Biochemist: What surface does this minibinder cover on its target, an AMP-dependent synthetase/ligase domain-containing protein from Pseudomonadota?

The target sequence: MIVATHNPYEMGLDRNEANFVPLTPLTFIERAASVYPRHTAVVHGSVRRDWAETYARCRRLASALRQRGIGLGDTVAAMLPNIPEMFELHFGVPMTGAVLNTLNIRLDPETIAFMLEHGEAKILFTDREFSETISKALRLIQSEKRPLVIDVDDPQFAGGENLGYWFSLIILQSVDN

The starting binder: SRNFKIAYQDKGDGKAFYITYEMLEELWNAKSKEEAEKIVEKIVKEAEEKGFPNSADNIATFLKILVPMLFGS

A model of the two together, with the target as the first chain:
């Protein structure tokens, strides 16, 4: 059983061709969590996380996405500033096999609506900082074609509306360990 | 896995800039932090030249974080 010999925490120990794991973005974060688990990975406002916790959060994010039917062939859109959650999406989304589609945060509602519909986004991660613009964009999309919205709380912005589910609640609810 | 990509879109013309498996492979195989940083700069410049200047900033932010994953700082 080839699958039985591949443990994600045993990277770099398997040297024969039958056990070779191809490079992916996950190889980067798996290595960091294995080699530098206690090194600081994320510092943003009051948030400070090491690589072990960051990798765990990426896995929980992937699990939450899978529970919502996200996998190969799907698109997950993100319109976020450069906050820890945006970074985590770069790993969590590909863990499901889905494509992450990042949107420029300065787009107008008509353009956002086109991109979400053209890209067939099933989920949109956004920030209450952009809630007015996103709300306008969503109204331009037929209700049955609208992505599920997940809001990330941005502590550097004191305003806007939450348009969907909280990112942190999704992470907490998905822990399988 | 070789079909991995992340799409970045700057405007509503249906075009995207992709971070691909080959780009990450080049970065993974860098022999030094300096070489990795030059690879990041090359990818970011390519995005700008192909008409994705706003995405280039986001790409730079993402790829620069990968460097300490390789070299510990």
């Amino acid at each position: 059983m080839i699958v039985a010999t591949h443990n994600p925490y045993e990277m770099g120990l398997d040297r024969n061709e039958a056990n070779f794991v191809p490079l992916t973005p996950l190889t980067f974060i798996e290595r960091a969590a294995s080699v530098y688990p206690r090194h600081t990975a994320v510092v943003h406002g009051s948030v400070r996380r090491d690589w072990a916790e960051t990798y765990a959060r990426c896995r929980r994010l992937a699990s939450a996405l899978r529970q919502r039917g996200i996998g190969l062939g799907d698109t997950v859109a993100a319109m976020l500033p450069n906050i820890p959650e945006m970074f985590e999406l770069h790993f969590g989304v590909p863990m499901t096999g889905a494509v992450l589609n990042t949107l420029n945060i300065r787009l107008d509602p008509e353009t956002i609506a086109f991109m979400l519909e053209h890209g067939e986004a099933k989920i949109l991660f956004t920030d209450r900082e952009f809630s007015e613009t996103i709300s306008k964009a969503l109204r331009l999309i037929q209700s049955e074609k609208r992505p599920l919205v997940i809001d990330v709380d941005d502590p550097q912005f004191a305003g806007g509306e939450n348009l969907g589910y909280w990112f942190s609640l999704i992470i907490l609810q998905s822990v399988d360990n | 896995s070789r079909n991995f990509k992340i799409a970045y879109q700057d405007k509503g013309d249906g075009k995207a800039f992709y971070i691909t498996y080959e780009m990450l492979e080049e970065l993974w195989n860098a022999k030094s932090k300096e070489e990795a940083e030059k690879i990041v700069e090359k990818i970011v410049k390519e995005a700008e030249e192909k008409g994705f200047p706003n995405s280039a900033d986001n790409i730079a932010t993402f790829l620069k974080i990968l460097v300490p994953m390789l070299f510990g700082s």

Structural biologist: A largely hydrophobic face and a neighboring strand. The binder's first strand pairs with the target's backbone at Leu100, Thr102 and Asn104, while its first and third helices cover the target's Leu23, Pro25, Phe28, Trp51, Phe87 and Phe91. All structures and binding outcomes here are computational estimates, not measurements.

Biochemist: The first candidate swaps I65M and M69A in the third helix. How does it fare?

Structural biologist: The modelled interface improves greatly, and both swaps are kept. Binder Met65 gives up the target's Trp51 but reaches Ala41 and Val42 while holding Phe87. Ala69 leaves the target's Ala32 yet still meets Phe28 and Trp51. Flexibility beside a small residue may help the helix settle, though neither swap can be credited separately.

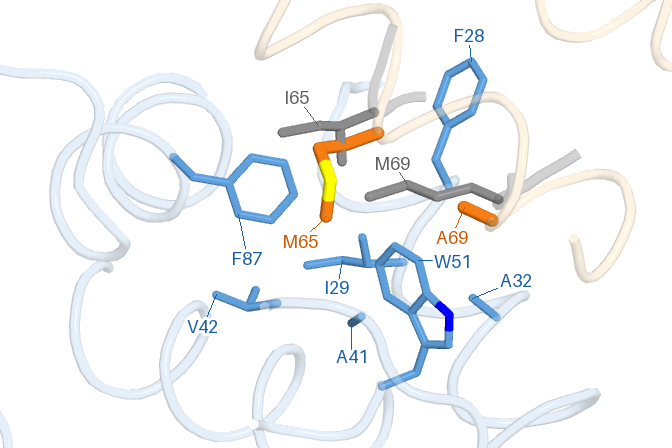
I65M and M69A near the target's Phe28, Ala41, Val42, Trp51 and Phe87, with old side chains gray, new ones orange and target residues blue. The close-ups each come from a single predicted structure, whose polar contacts are dashed; the text counts only contacts that most of the models share.

Biochemist: What about L27A in the first helix with F71A in the third?

Structural biologist: That ranks far worse than the best design so far, and no reliable binding pose emerges. Binder Leu27 rests on the target's Phe28, whereas Phe71 only grazes its Tyr36. Removing so much hydrophobic bulk could undermine the interface or the binder's own core.

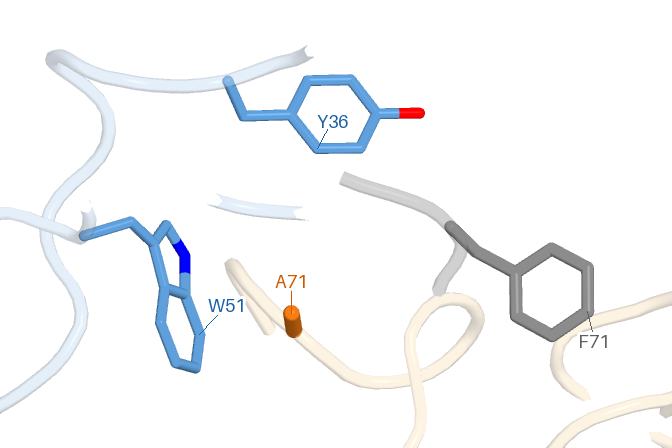
F71A near the target's Tyr36 and Trp51, with the variant laid onto the earlier pose.

Biochemist: And I6F in the first strand, with G72S near the C-terminus?

Structural biologist: The calculation strongly disfavors them and cannot place the binder with confidence. Binder Ile6 fits among the target's His90, Pro94 and Leu100, where a phenyl ring may be too large. Gly72 makes a backbone hydrogen bond to the target's His39, which might depend on glycine's flexibility. Either swap could be responsible.

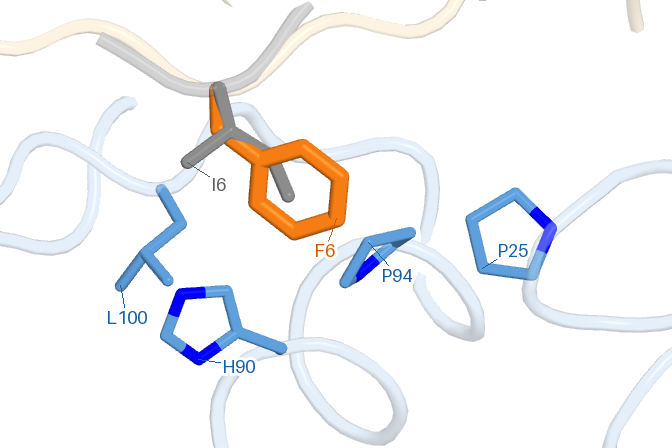
I6F among the target's Pro25, His90, Pro94 and Leu100.

Biochemist: What does Y8F do in that strand?

Structural biologist: It scores far below the best design so far. Phenylalanine still lies against the target's Thr102 but lacks the hydroxyl that hydrogen-bonds to its His90. Binder Asp10 also loses its backbone bond to the target's Asn104. Since this is a lone swap, the hydroxyl appears to be an important anchor.

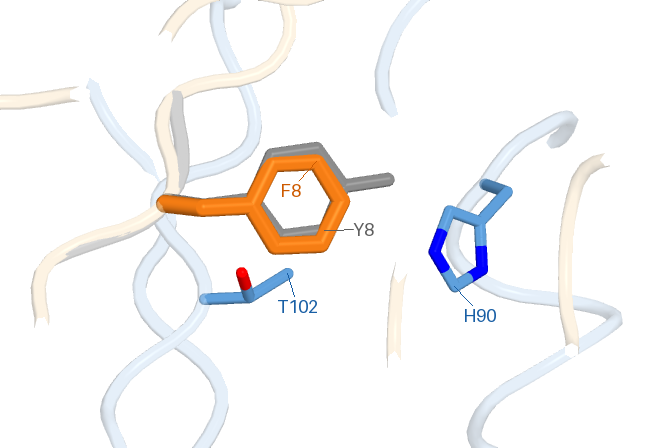
Y8F beside the target's His90 and Thr102.

Biochemist: How about E25K in the first helix?

Structural biologist: It ranks better and is carried forward. Binder Lys25 leans on the target's Leu23, which the glutamate by now only brushes, perhaps thanks to lysine's longer hydrocarbon stretch. Binder Lys5 also gains contact with the target's Val99 and a backbone bond to Leu100, so the benefit may be indirect.

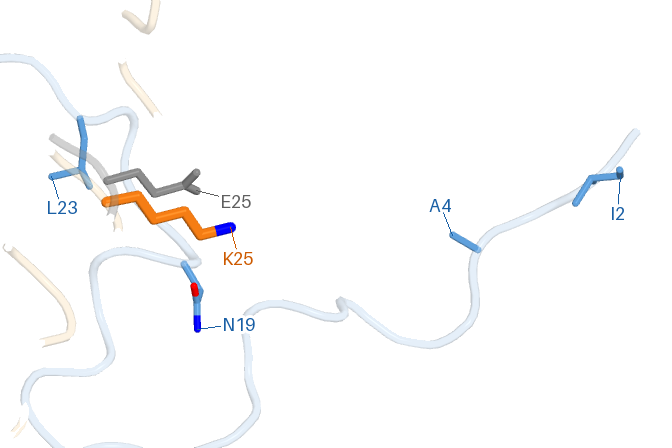
E25K near the target's Ile2, Ala4, Asn19 and Leu23.

Biochemist: Next, Y21E in the first helix with A69K?

Structural biologist: The modelled interface deteriorates sharply, so both are dropped. Binder Glu21 still touches the target's Leu23, but Lys69 abandons Phe28 and Trp51 for Tyr36, and the binder's backbone bonds to Asn104 disappear. Both swaps bring charge to hydrophobic contacts, a plausible cost that cannot be divided between them.

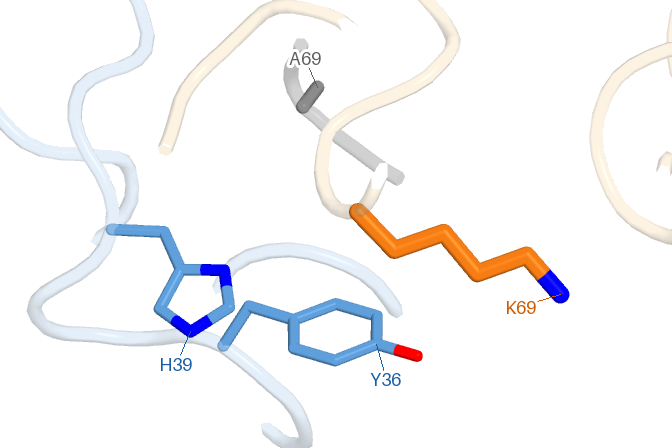
A69K near the target's Tyr36 and His39, with the old binder laid onto the new pose.

Biochemist: What happens with M65L?

Structural biologist: It is disfavored, and methionine stays. Binder Leu65 keeps the target's Phe87 but loses Ala41 and Val42. Like the original isoleucine, leucine is branched and shorter, which suggests that this site suits methionine's reach and pliability.

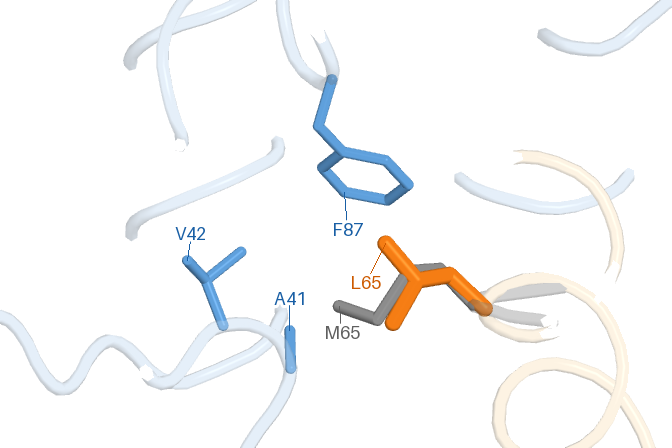
M65L near the target's Ala41, Val42 and Phe87.

Biochemist: And N58Q with P68S, both in the third helix?

Structural biologist: This pair scores above the best design so far and replaces it. Binder Asn58 hardly reaches the target, whereas Gln58, one methylene longer, hydrogen-bonds to its Asn82 and Thr102 and lies against Met86 and Phe87. Position 68 stays peripheral, but removing proline may relax the helix, so either swap could contribute. Binder Lys25 loses its contact with the target's Leu23, so that contact seems dispensable.

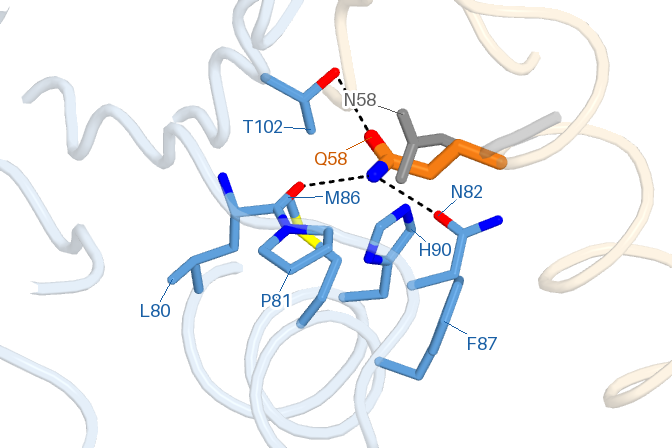
N58Q among the target's Asn82, Met86, Phe87, His90 and Thr102.

Biochemist: How do Q9E in the first strand and L27T compare?

Structural biologist: They are computed to be highly unfavorable, and the binder shifts position. Its Glu9 preserves the backbone bonds to the target's Thr102 and Asn104 and the contact with Met115, but Thr27 no longer holds Phe28. That points toward the lost leucine, although the new negative charge could also matter.

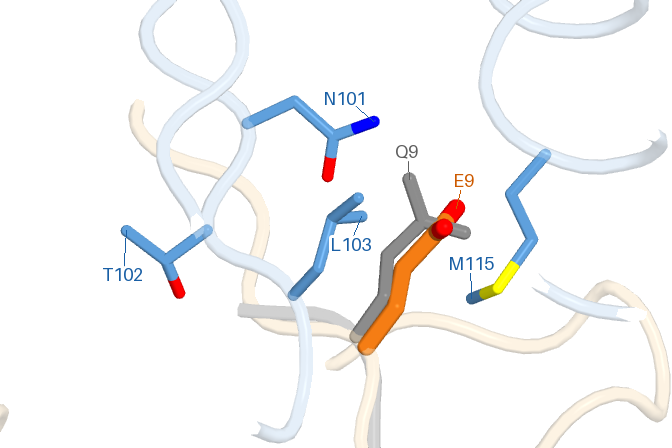
Q9E beside the target's Asn101, Thr102, Leu103 and Met115.

Biochemist: What about Q9R alone?

Structural biologist: It ranks about level, so glutamine remains. Binder Arg9 keeps the same backbone bonds and Met115 contact, and adds a hydrogen bond to the target's Asn101 without evident benefit. This position seems to work mainly through its backbone.

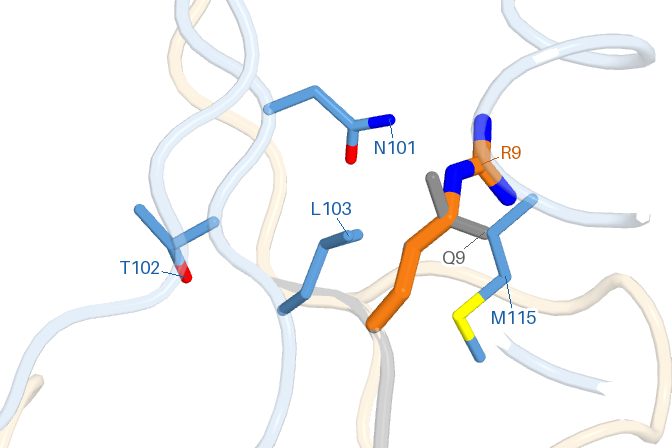
Q9R beside the target's Asn101, Thr102, Leu103 and Met115.

Biochemist: And L24Q in the first helix?

Structural biologist: It ranks worse and is set aside. Binder Leu24 nestles against the target's Leu23, Thr24, Pro25 and Phe28, while glutamine retains only Leu23 and Pro25. A polar amide probably suits this greasy patch poorly. Farther away, binder Gln58 loses its bond to the target's Thr102.

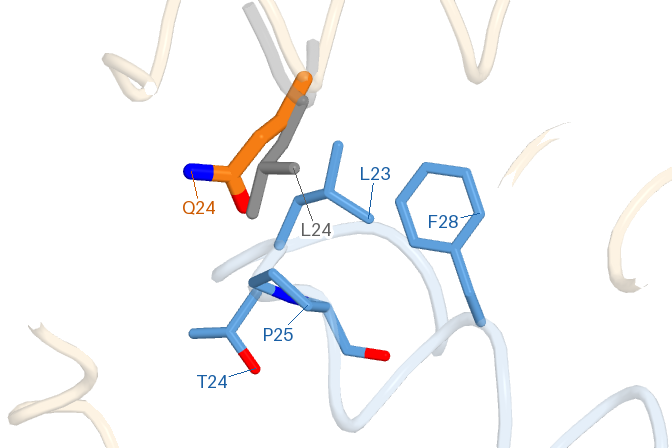
L24Q near the target's Leu23, Thr24, Pro25 and Phe28.

Biochemist: What comes of F62R with S68V in the third helix?

Structural biologist: The candidate scores far below the best design so far, with no trustworthy pose. Binder Phe62 sits among the target's Pro25, Phe87, His90 and Phe91, where arginine would probably bury a charge. Ser68 makes little contact, so F62R is the likelier cause, though it is not isolated.

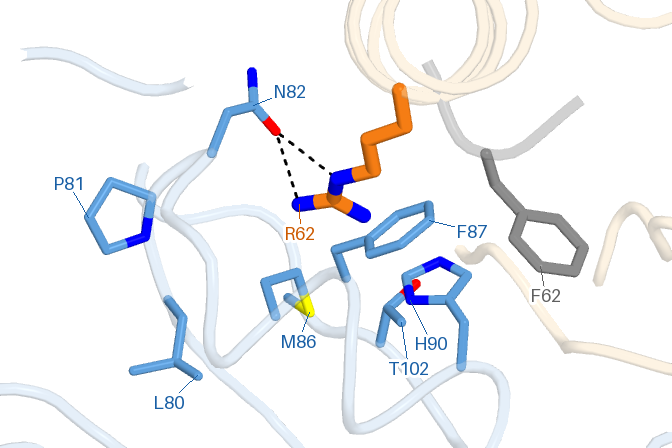
F62R near the target's Asn82, Met86, Phe87 and His90.

Biochemist: And T61V with A69R in the same helix?

Structural biologist: These are heavily disfavored, and the binder's placement is again uncertain. Its Thr61 touches the target's Phe87, and valine is similar in size, though less polar. Arginine puts a long, charged chain where binder Ala69 meets the target's Phe28 and Trp51. That echoes A69K, but both swaps come with a partner, so the inference is tentative.

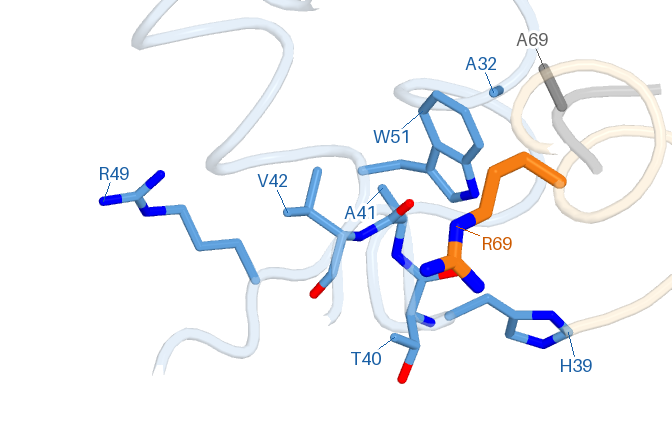
A69R near the target's Ala32, His39, Arg49 and Trp51, with the variant laid onto the earlier pose.

Biochemist: What about S1L at the N-terminus with L24Y?

Structural biologist: The ranking is essentially unchanged, and neither is adopted. Binder Ser1 skims the target's Pro22, and Leu1 finds no stable partner. Tyr24 keeps only the target's Pro25, while binder Phe4 gains Leu26 and Pro94. Tyrosine's ring may preserve hydrophobic cover that glutamine cannot, but the contacts do not clearly explain the tie.

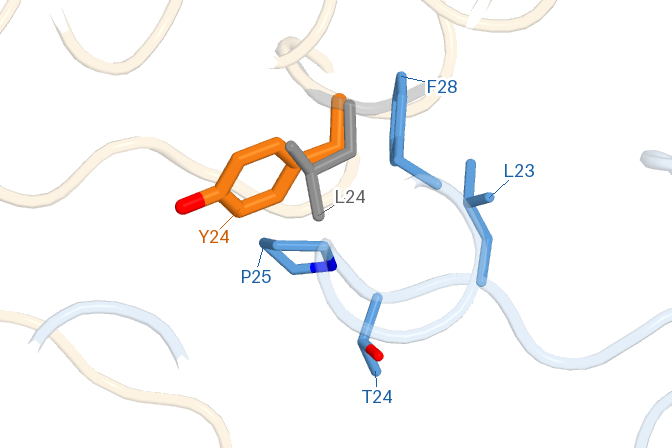
L24Y near the target's Leu23, Thr24, Pro25 and Phe28.

Biochemist: How does I6Q with Q58M fare?

Structural biologist: The modelled interface deteriorates. Binder Gln6 keeps the target's His90 and Leu100 but loses Pro94. Met58 makes broad contact, now including His90, yet cannot reproduce glutamine's hydrogen bonds to the target's Asn82 and Thr102. Either added polarity at position 6 or lost polarity at 58 could account for it.

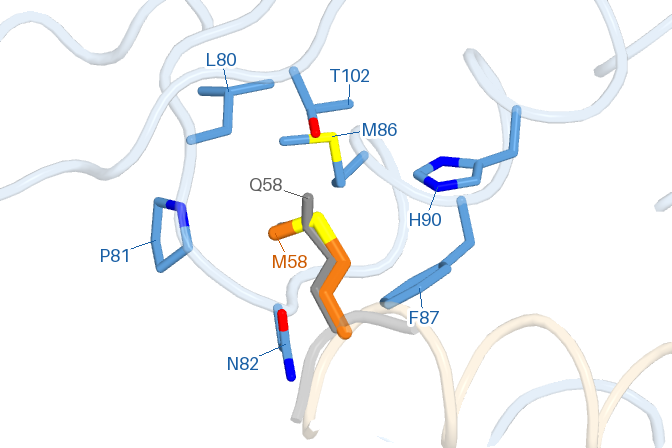
Q58M among the target's Asn82, Met86, Phe87, His90 and Thr102.

Biochemist: Which design is best overall?

Structural biologist: The one carrying E25K, N58Q, I65M, P68S and M69A. It ranks far better than the start, with a confidently predicted interface.

Its sequence: SRNFKIAYQDKGDGKAFYITYEMLKELWNAKSKEEAEKIVEKIVKEAEEKGFPNSADQIATFLKMLVSALFGS

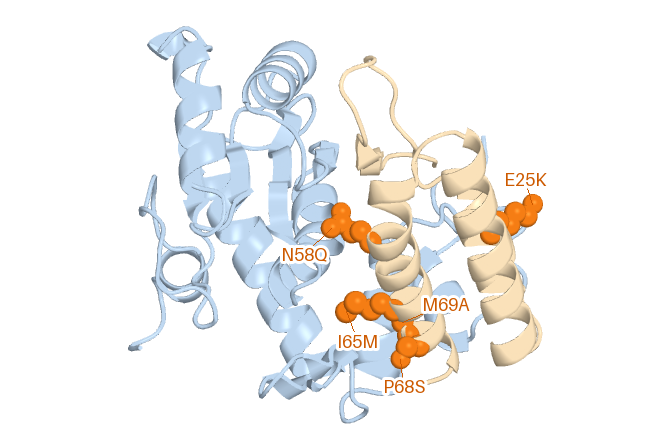
The final complex, with the target pale blue, the binder pale orange and side chains that differ from the start as orange spheres.

Biochemist: So what does this target want from a binder?

Structural biologist: The predictions favor a strand whose backbone pairs with the target's Leu100, Thr102 and Asn104, with binder Ile6 against Pro94 and Tyr8 offering its hydroxyl to His90. Binder Leu24, Leu27, Trp28, Leu66 and Leu70 surround the target's Phe28, and Phe62 fills the aromatic patch around Phe87 and Phe91. Flexible methionine is preferred at binder position 65, finally resting on the target's Trp51 and Phe91. Lysine is favored over glutamate at 25.

Paired swaps suggest, less firmly, a small residue at binder position 69, serine over proline at 68, and glutamine at 58 to reach the target's Asn82 and Thr102. The predictions argue against losing the Tyr8 hydroxyl or placing leucine at 65 or glutamine at 24, and more tentatively against replacing Ile6, shrinking Leu27 or putting charge at 62 or 69.